Target, the Staphylococcus ribosomal silencing factor RsfS: MQVEQILDIAIKAVESKKAEEVISLNLEGIHDMADYFVICHGSNELQVQAIGRAVKEAADKEGINVSVFEGLNEARWILLDLSGVIVHIFHKDERGYYNIEKLYRDAPMKTYEEAY

Starting binder, a nanobody: QVQLQESGGGLVQAGGSLRLSCAASGSILRFADVGWYRQAPGKEREFVAGISLLGSTNYADSVKGRFTISRDNAKNTVYLQMNSLKPEDTAVYYCAVGPALGAEPLGRDERRVHYWGQGTQVTVSS

This is the structural model for those sequences.
């Protein structure tokens, strides 16, 4: 499975649980161990957990190896590694510390419009 | 659950050296900025050194030139080399981790820290 297909699966999974401020960063040629970061947040702990579970379930359904799945119980920063697509799911109260403008410096960024 | 474990602390004479290590469960350090903080008895915890995922470093003024932070991503480990130790360096030293979302290392503002280690005692005798 190509990494761009994995990225699409991850994006659709976070969107299925109404993740907010969804972005991707293309790290190819920049980071040794990741092709993409996907970054989003949920409005509360239950939503953050639901987003994390949705990503894990979508990856399992497609047979994608998930080598990292951490932070689910705390629901402040959940991290999943979907074979080089790294998904970061924050509680909204944590998101402000990671000013998205700083993420532009070295990586092409794509934003995903919220339809709701 | 993410667990951070410091090692390498102990008792050393002034002018001596120690190397602290921080190991993490799982692979979180591959995607993290890492820092060292310390707390002396009766004092607030203070920033010591930070290293970003990309290798950028930041040091407290009190340790510049004496301490060196480094990382080995293949071993999932971060180190703090402490040279020319002074009695004032006596403290519990904590490893700290937060998401690597840019080139800026961790610093005095602990709000970026998501996981803390258990701490390791460093005692510098005169």
């Amino acid at each position: 499975m190509q990494v761009e297909q994995i990225l699409d699966i991850a994006i659709k999974a976070v969107e299925s649980k109404k993740a907010e401020e969804v972005i991707s960063l293309n790290l190819e040629g920049i980071h040794d161990m990741a092709d993409y970061f996907v970054i989003c947040h949920g409005s509360n702990e239950l939503q953050v957990q639901a987003i994390g579970r949705a990503v894990k379930e979508a990856a399992d359904k497609e047979g994608i190896n998930v080598s990292v799945f951490e932070g689910l119980n705390e629901a402040r920063w959940i991290l999943l590694d979907l074979s080089g697509v790294i998904v970061h799911i924050f509680h909204k109260d944590e998101r402000g510390y990671y000013n998205i403008e700083k993420l532009y410096r070295d990586a092409p960024m794509k934003t995903y419009e919220e339809a709701y | 659950q993410v667990q951070l474990q410091e090692s390498g602390g102990g008792l050393v004479q002034a002018g001596g050296s120690l190397r602290l290590s921080c190991a993490a469960s799982g692979s979180i350090l591959r995607f993290a900025d890492v820092g060292w903080y310390r707390q002396a008895p009766g004092k607030e915890r203070e920033f010591v050194a930070g290293i970003s995922l990309l290798g950028s470093t930041n040091y407290a003024d009190s340790v510049k030139g004496r301490f060196t932070i480094s990382r080995d991503n293949a071993k999932n480990t971060v180190y703090l080399q402490m040279n020319s130790l002074k009695p004032e360096d006596t403290a519990v030293y904590y490893c700290a981790v937060g998401p690597a979302l840019g080139a800026e290392p961790l610093g005095r503002d602990e709000r970026r820290v998501h996981y803390w280690g258990q701490g390791t005692q460093v005692t510098v005798s005169s």

The site centred on the target's strand residues F37, I39, W77, L79, I86 and F90, with charged groups such as E70 and D81 alongside. The binder covered it mainly with I28 and F31 from CDR1 and P99, L101, H114 and Y115 from CDR3. Numbering is sequential along each chain and follows no antibody scheme. All structures and binding effects here came from computation rather than measurement.

## Variant 1: P99V

Where P99V was made, predicted affinity fell steeply from that of the starting binder. In CDR3, P99 had rested against target W77, F90 and Y98. The variant could not be placed reliably on the target, so there were no new contacts to compare. Proline may have both fitted this aromatic patch and held the loop in shape.

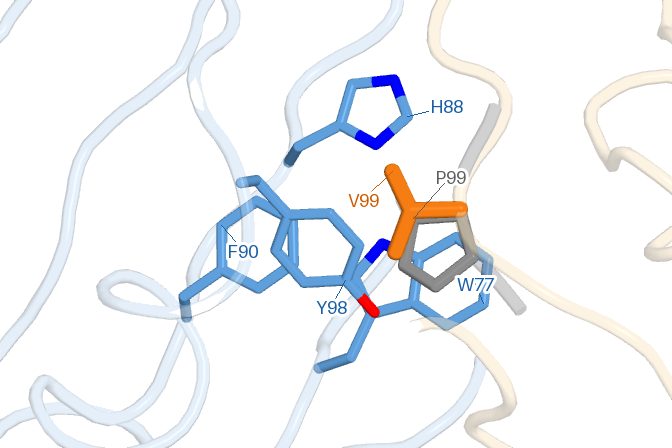
P99V, with the old side chain in gray, the new one in orange, and target W77, H88, F90 and Y98 in blue. In every panel, a dashed line is a polar contact in that particular model; some don't hold up in repeat predictions, and the text doesn't count them.

## Variant 2: G26S

After G26S, the binder showed a predicted gain in affinity. The CDR1 glycine had only grazed target E70, whereas serine hydrogen-bonded to it, and a hydroxyl paired with that carboxylate plausibly explained the gain. Binder I28 also picked up packing against target L79, and binder F31 against target M33. This became the working design.

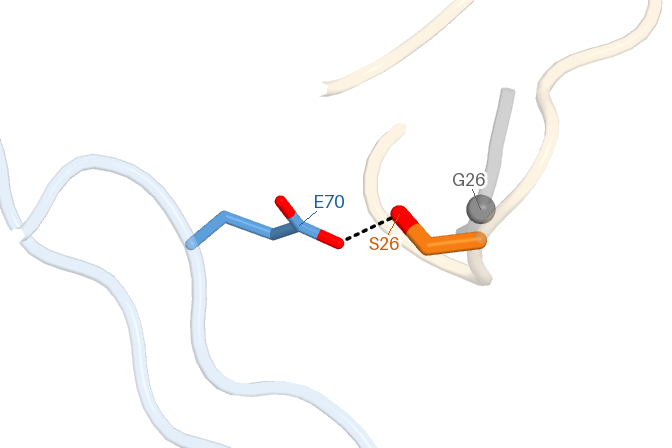
G26S beside target E70.

## Variant 3: L101F

Computed affinity following L101F decreased relative to the working design. The CDR3 leucine had sat against hydrophobic target F90 and I100, but phenylalanine lay against G96 and N99, suggesting that the ring did not fit the same space. Elsewhere, binder L54 gained a contact while binder F31 and L53 lost packing. Leucine stayed.

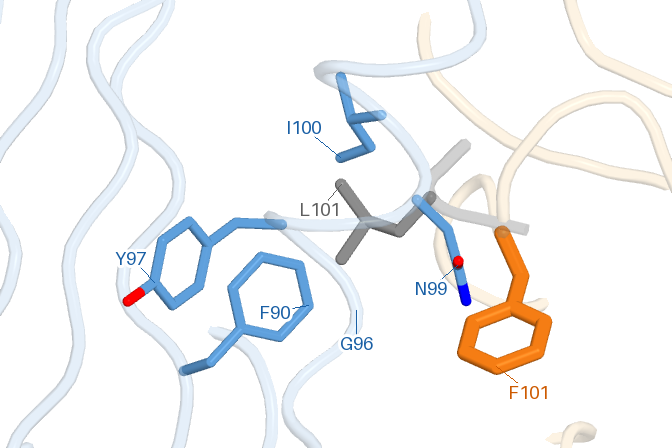
L101F among target F90, G96, Y97, N99 and I100.

## Variant 4: G98Q

With G98Q in CDR3, modelled affinity climbed. Neither residue did more than brush target W77, so direct contact did not explain it. Elsewhere, binder S26 gained packing against target E70, binder N73 a hydrogen bond to target D32, and binder L101 a backbone hydrogen bond with target N99. Replacing a flexible glycine may have settled the loop. The mutation was carried forward.

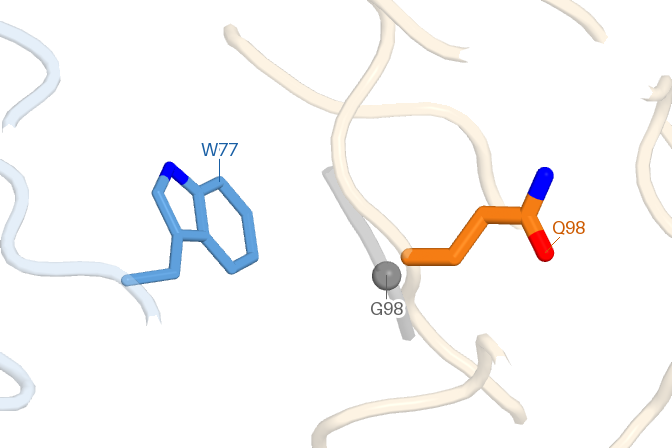
G98Q near target W77.

## Variant 5: R112I

After R112I, the binder showed a large loss in predicted affinity. The CDR3 arginine had formed a salt bridge with target E94 and leaned on target Y97. Isoleucine, shorter and uncharged, kept no lasting contact, and binder A103 lost its backbone hydrogen bond with Y97. This helix seemed to call for reach and positive charge, and R112 was retained.

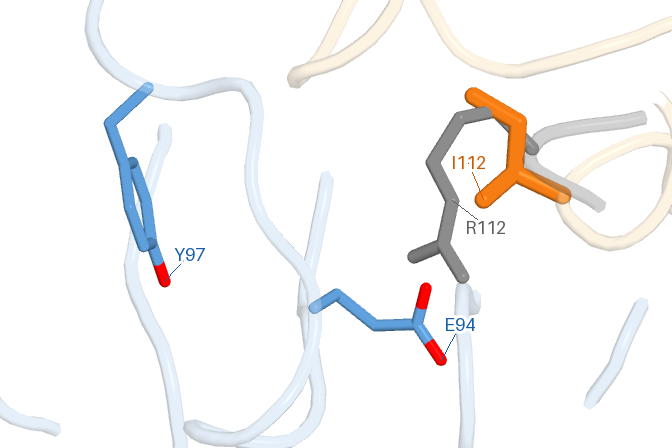
R112I with target E94 and Y97.

## Variant 6: Y115F

Predicted affinity following Y115F dropped far below that of the working design. At the end of CDR3, tyrosine had packed against target W77, while phenylalanine shifted to target E70. Binder V2 gained a backbone hydrogen bond to E70, but binder S26 lost both its bond and its packing there. The tyrosine hydroxyl may have helped orient the ring. The mutation was dropped.

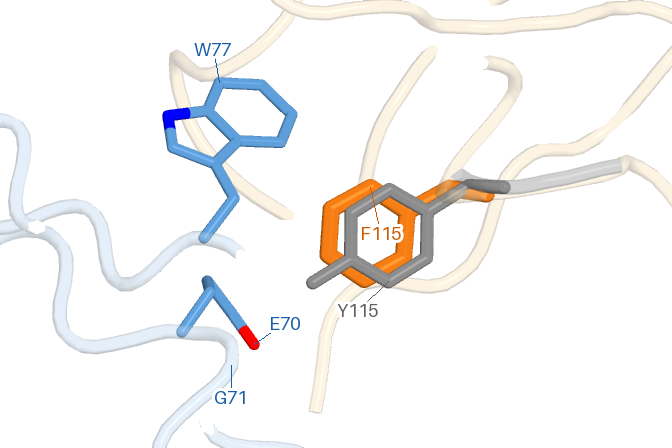
Y115F with target E70, G71 and W77.

## Variant 7: Q98I

Where Q98I was introduced, computed affinity declined. Isoleucine, like glutamine, scarcely reached target W77, yet binder N73, A103 and R112 lost their polar links to target D32, Y97 and E94, respectively. This again suggested an indirect role for position 98, with a branched hydrophobic residue supporting CDR3 less well. Glutamine was kept.

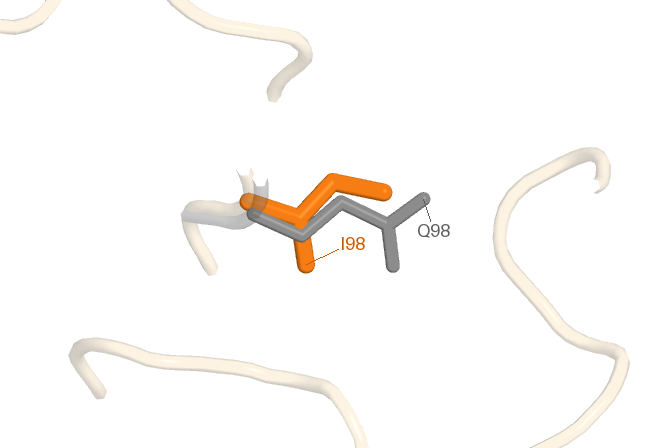
Q98I, with no target residue near enough to be drawn.

## Variant 8: L53S

After L53S, the binder lost predicted affinity relative to the working design. From CDR2, leucine had packed against target H31, F37 and Y104. Serine only skimmed H31 and Y104 and was probably too small and polar to fill that space. Binder F31, L54 and N73 also lost contacts, and the variant was set aside.

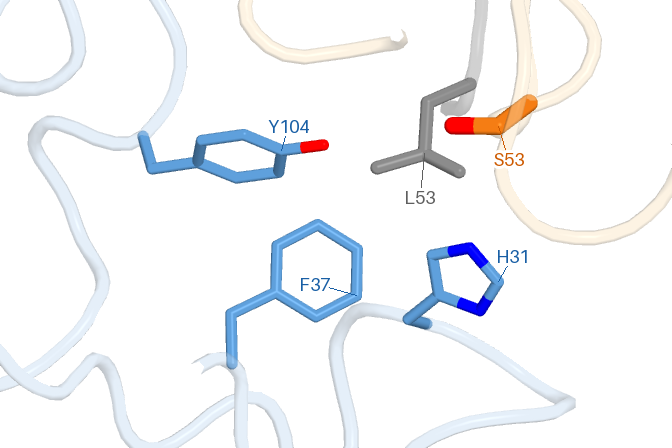
L53S facing target H31, F37 and Y104.

## Variant 9: G102F

Modelled affinity following G102F was roughly maintained. The CDR3 glycine had made only glancing contact with target Y97, Y98 and N99, and phenylalanine packed against both tyrosines. The added contact brought no clear benefit, perhaps because the loop paid a cost for losing glycine. The working design kept G102.

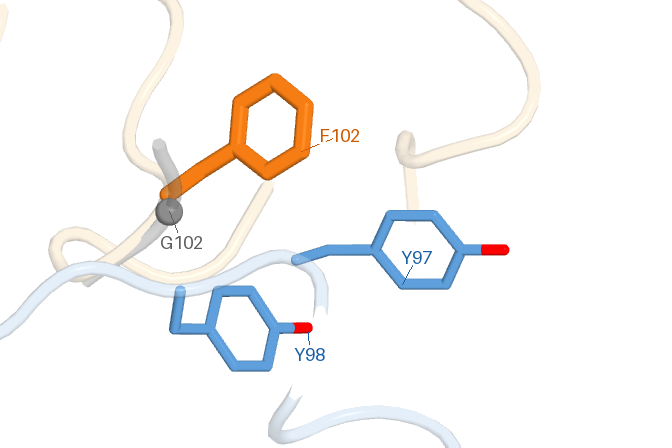
G102F beside target Y97 and Y98.

## Variant 10: S26G

Where the reversion S26G was made, predicted affinity fell sharply. The hydrogen bond and packing with target E70 gave way to a marginal touch. Binder R112 also lost its salt bridge with target E94, although binder H114 gained a hydrogen bond there. The result supported the value of the serine contact with E70, and S26 remained.

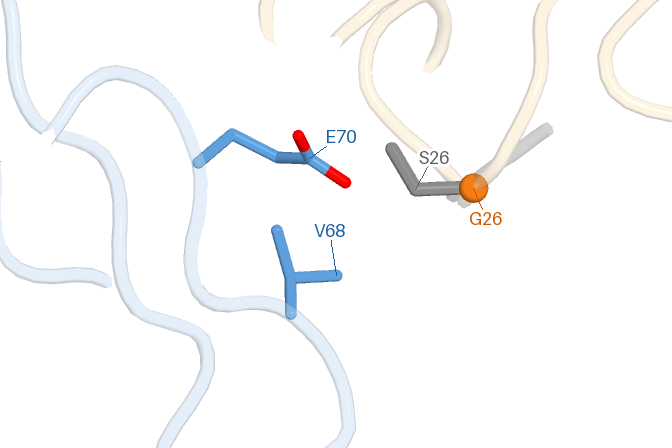
S26G with target V68 and E70.

## Variant 11: S27T

After S27T, computed affinity was about level with the working design. Both side chains sat in CDR1 at the fringe of target V68. Binder S26 lost its contacts with target E70, and binder L101 its backbone bond with target N99. The contacts did not explain why these losses cost so little. The mutation was not adopted.

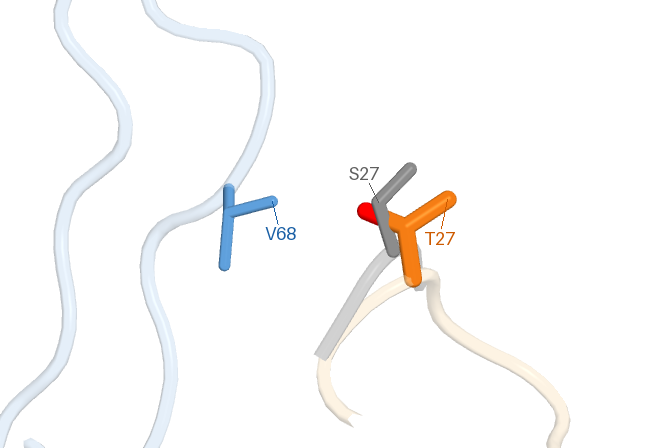
S27T near target V68.

## Variant 12: Y115M

Predicted affinity following Y115M decreased greatly. Methionine gave up tyrosine's packing against target W77 and found no stable partner, while binder I28 and F31 lost some of their packing. A flexible hydrophobic chain apparently could not stand in for the phenol ring, so tyrosine stayed.

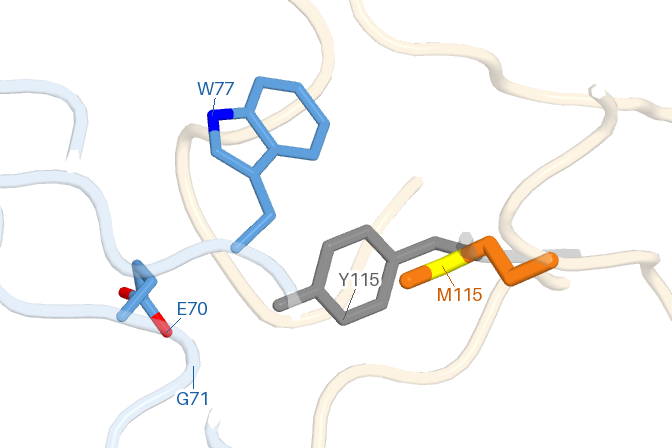
Y115M with target E70, G71 and W77.

## Variant 13: F31Y

With F31Y in CDR1, modelled affinity rose. Tyrosine preserved phenylalanine's packing against target H31, M33, A34, F37, L79, D81 and I86, and added a hydrogen bond to D81. The gain likely came from giving that carboxylate a partner without disturbing the ring's fit. F31Y joined the working design.

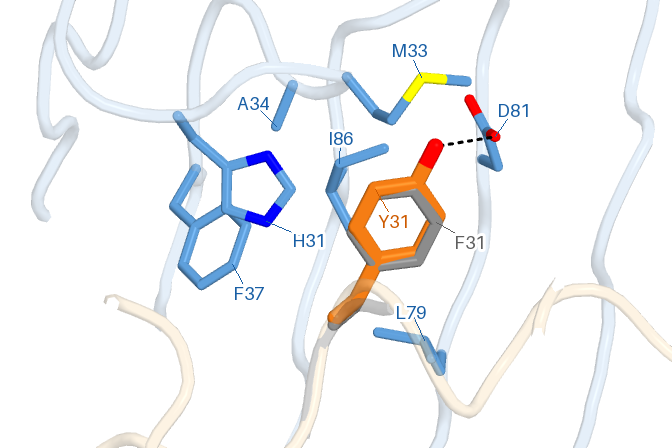
F31Y among target H31, M33, A34, F37, L79, D81 and I86.

## Variant 14: L53Q

After L53Q, the binder showed a heavy loss in predicted affinity. Glutamine traded leucine's packing against target H31, F37 and Y104 for hydrogen bonds to H31 and Y104. Binder R30 lost its backbone bond to target H31, and binder Y31 its packing against target M33 and A34. Together with L53S, this suggested that nonpolar bulk mattered more here than hydrogen bonding. Leucine was retained.

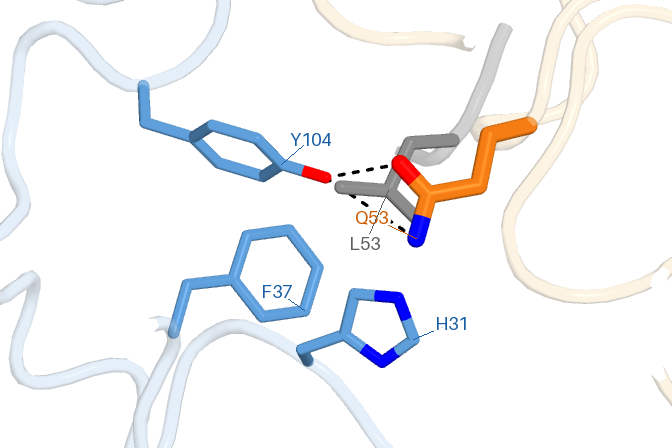
L53Q facing target H31, F37 and Y104.

## Variant 15: Y115L

Computed affinity following Y115L was far lower than that of the working design. Leucine held no consistent contact with target W77 or any other target residue, and binder R30 and Y31 lost contacts with the target loop around H31. As with phenylalanine and methionine, hydrophobicity alone seemed insufficient. The variant was discarded.

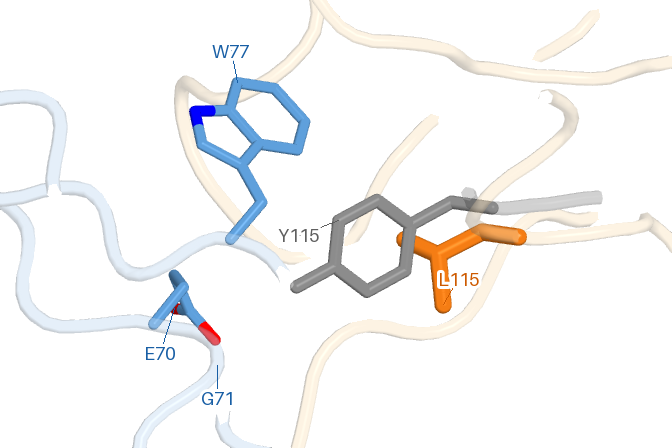
Y115L with target E70, G71 and W77.

## Final design

The best design carried G26S, F31Y and G98Q. It was predicted to bind far better than the starting nanobody, with a confidently modelled interface.

Final sequence: QVQLQESGGGLVQAGGSLRLSCAASSSILRYADVGWYRQAPGKEREFVAGISLLGSTNYADSVKGRFTISRDNAKNTVYLQMNSLKPEDTAVYYCAVQPALGAEPLGRDERRVHYWGQGTQVTVSS

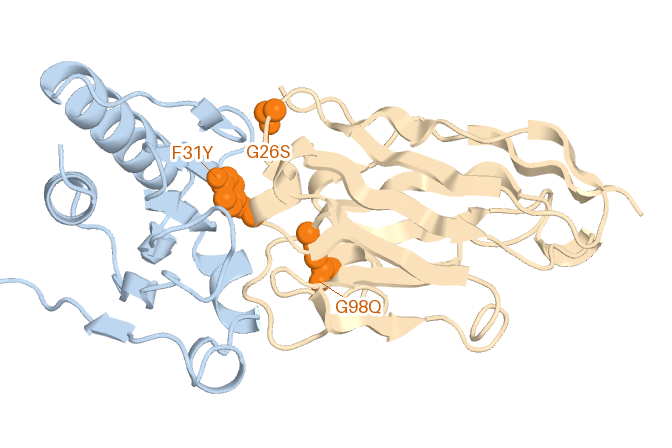
The final complex, with the target in pale blue, the binder in pale orange, and side chains that differ from the start as orange spheres.

The predictions favored a binder that covered the hydrophobic face of RsfS while supplying partners for its acidic residues. That meant tyrosine at binder position 31 to pack broadly and bond to target D81, serine at 26 for target E70, and arginine at 112 for target E94. Against target W77, they favored proline at binder position 99 and specifically tyrosine at 115. Leucine suited binder positions 53 and 101, both against target F37 and Y104 in the final model. Glutamine was the best residue tried at binder position 98, probably through its effect on loop shape.

In the binder, the predictions argued against polar replacements at 53, a bulkier ring at 101, isoleucine at 98 or 112, glycine at 26, and the hydrophobic substitutes tried for P99 and Y115. An extra contact was not enough by itself: the favored mutations added hydrogen bonds while leaving the existing packing intact.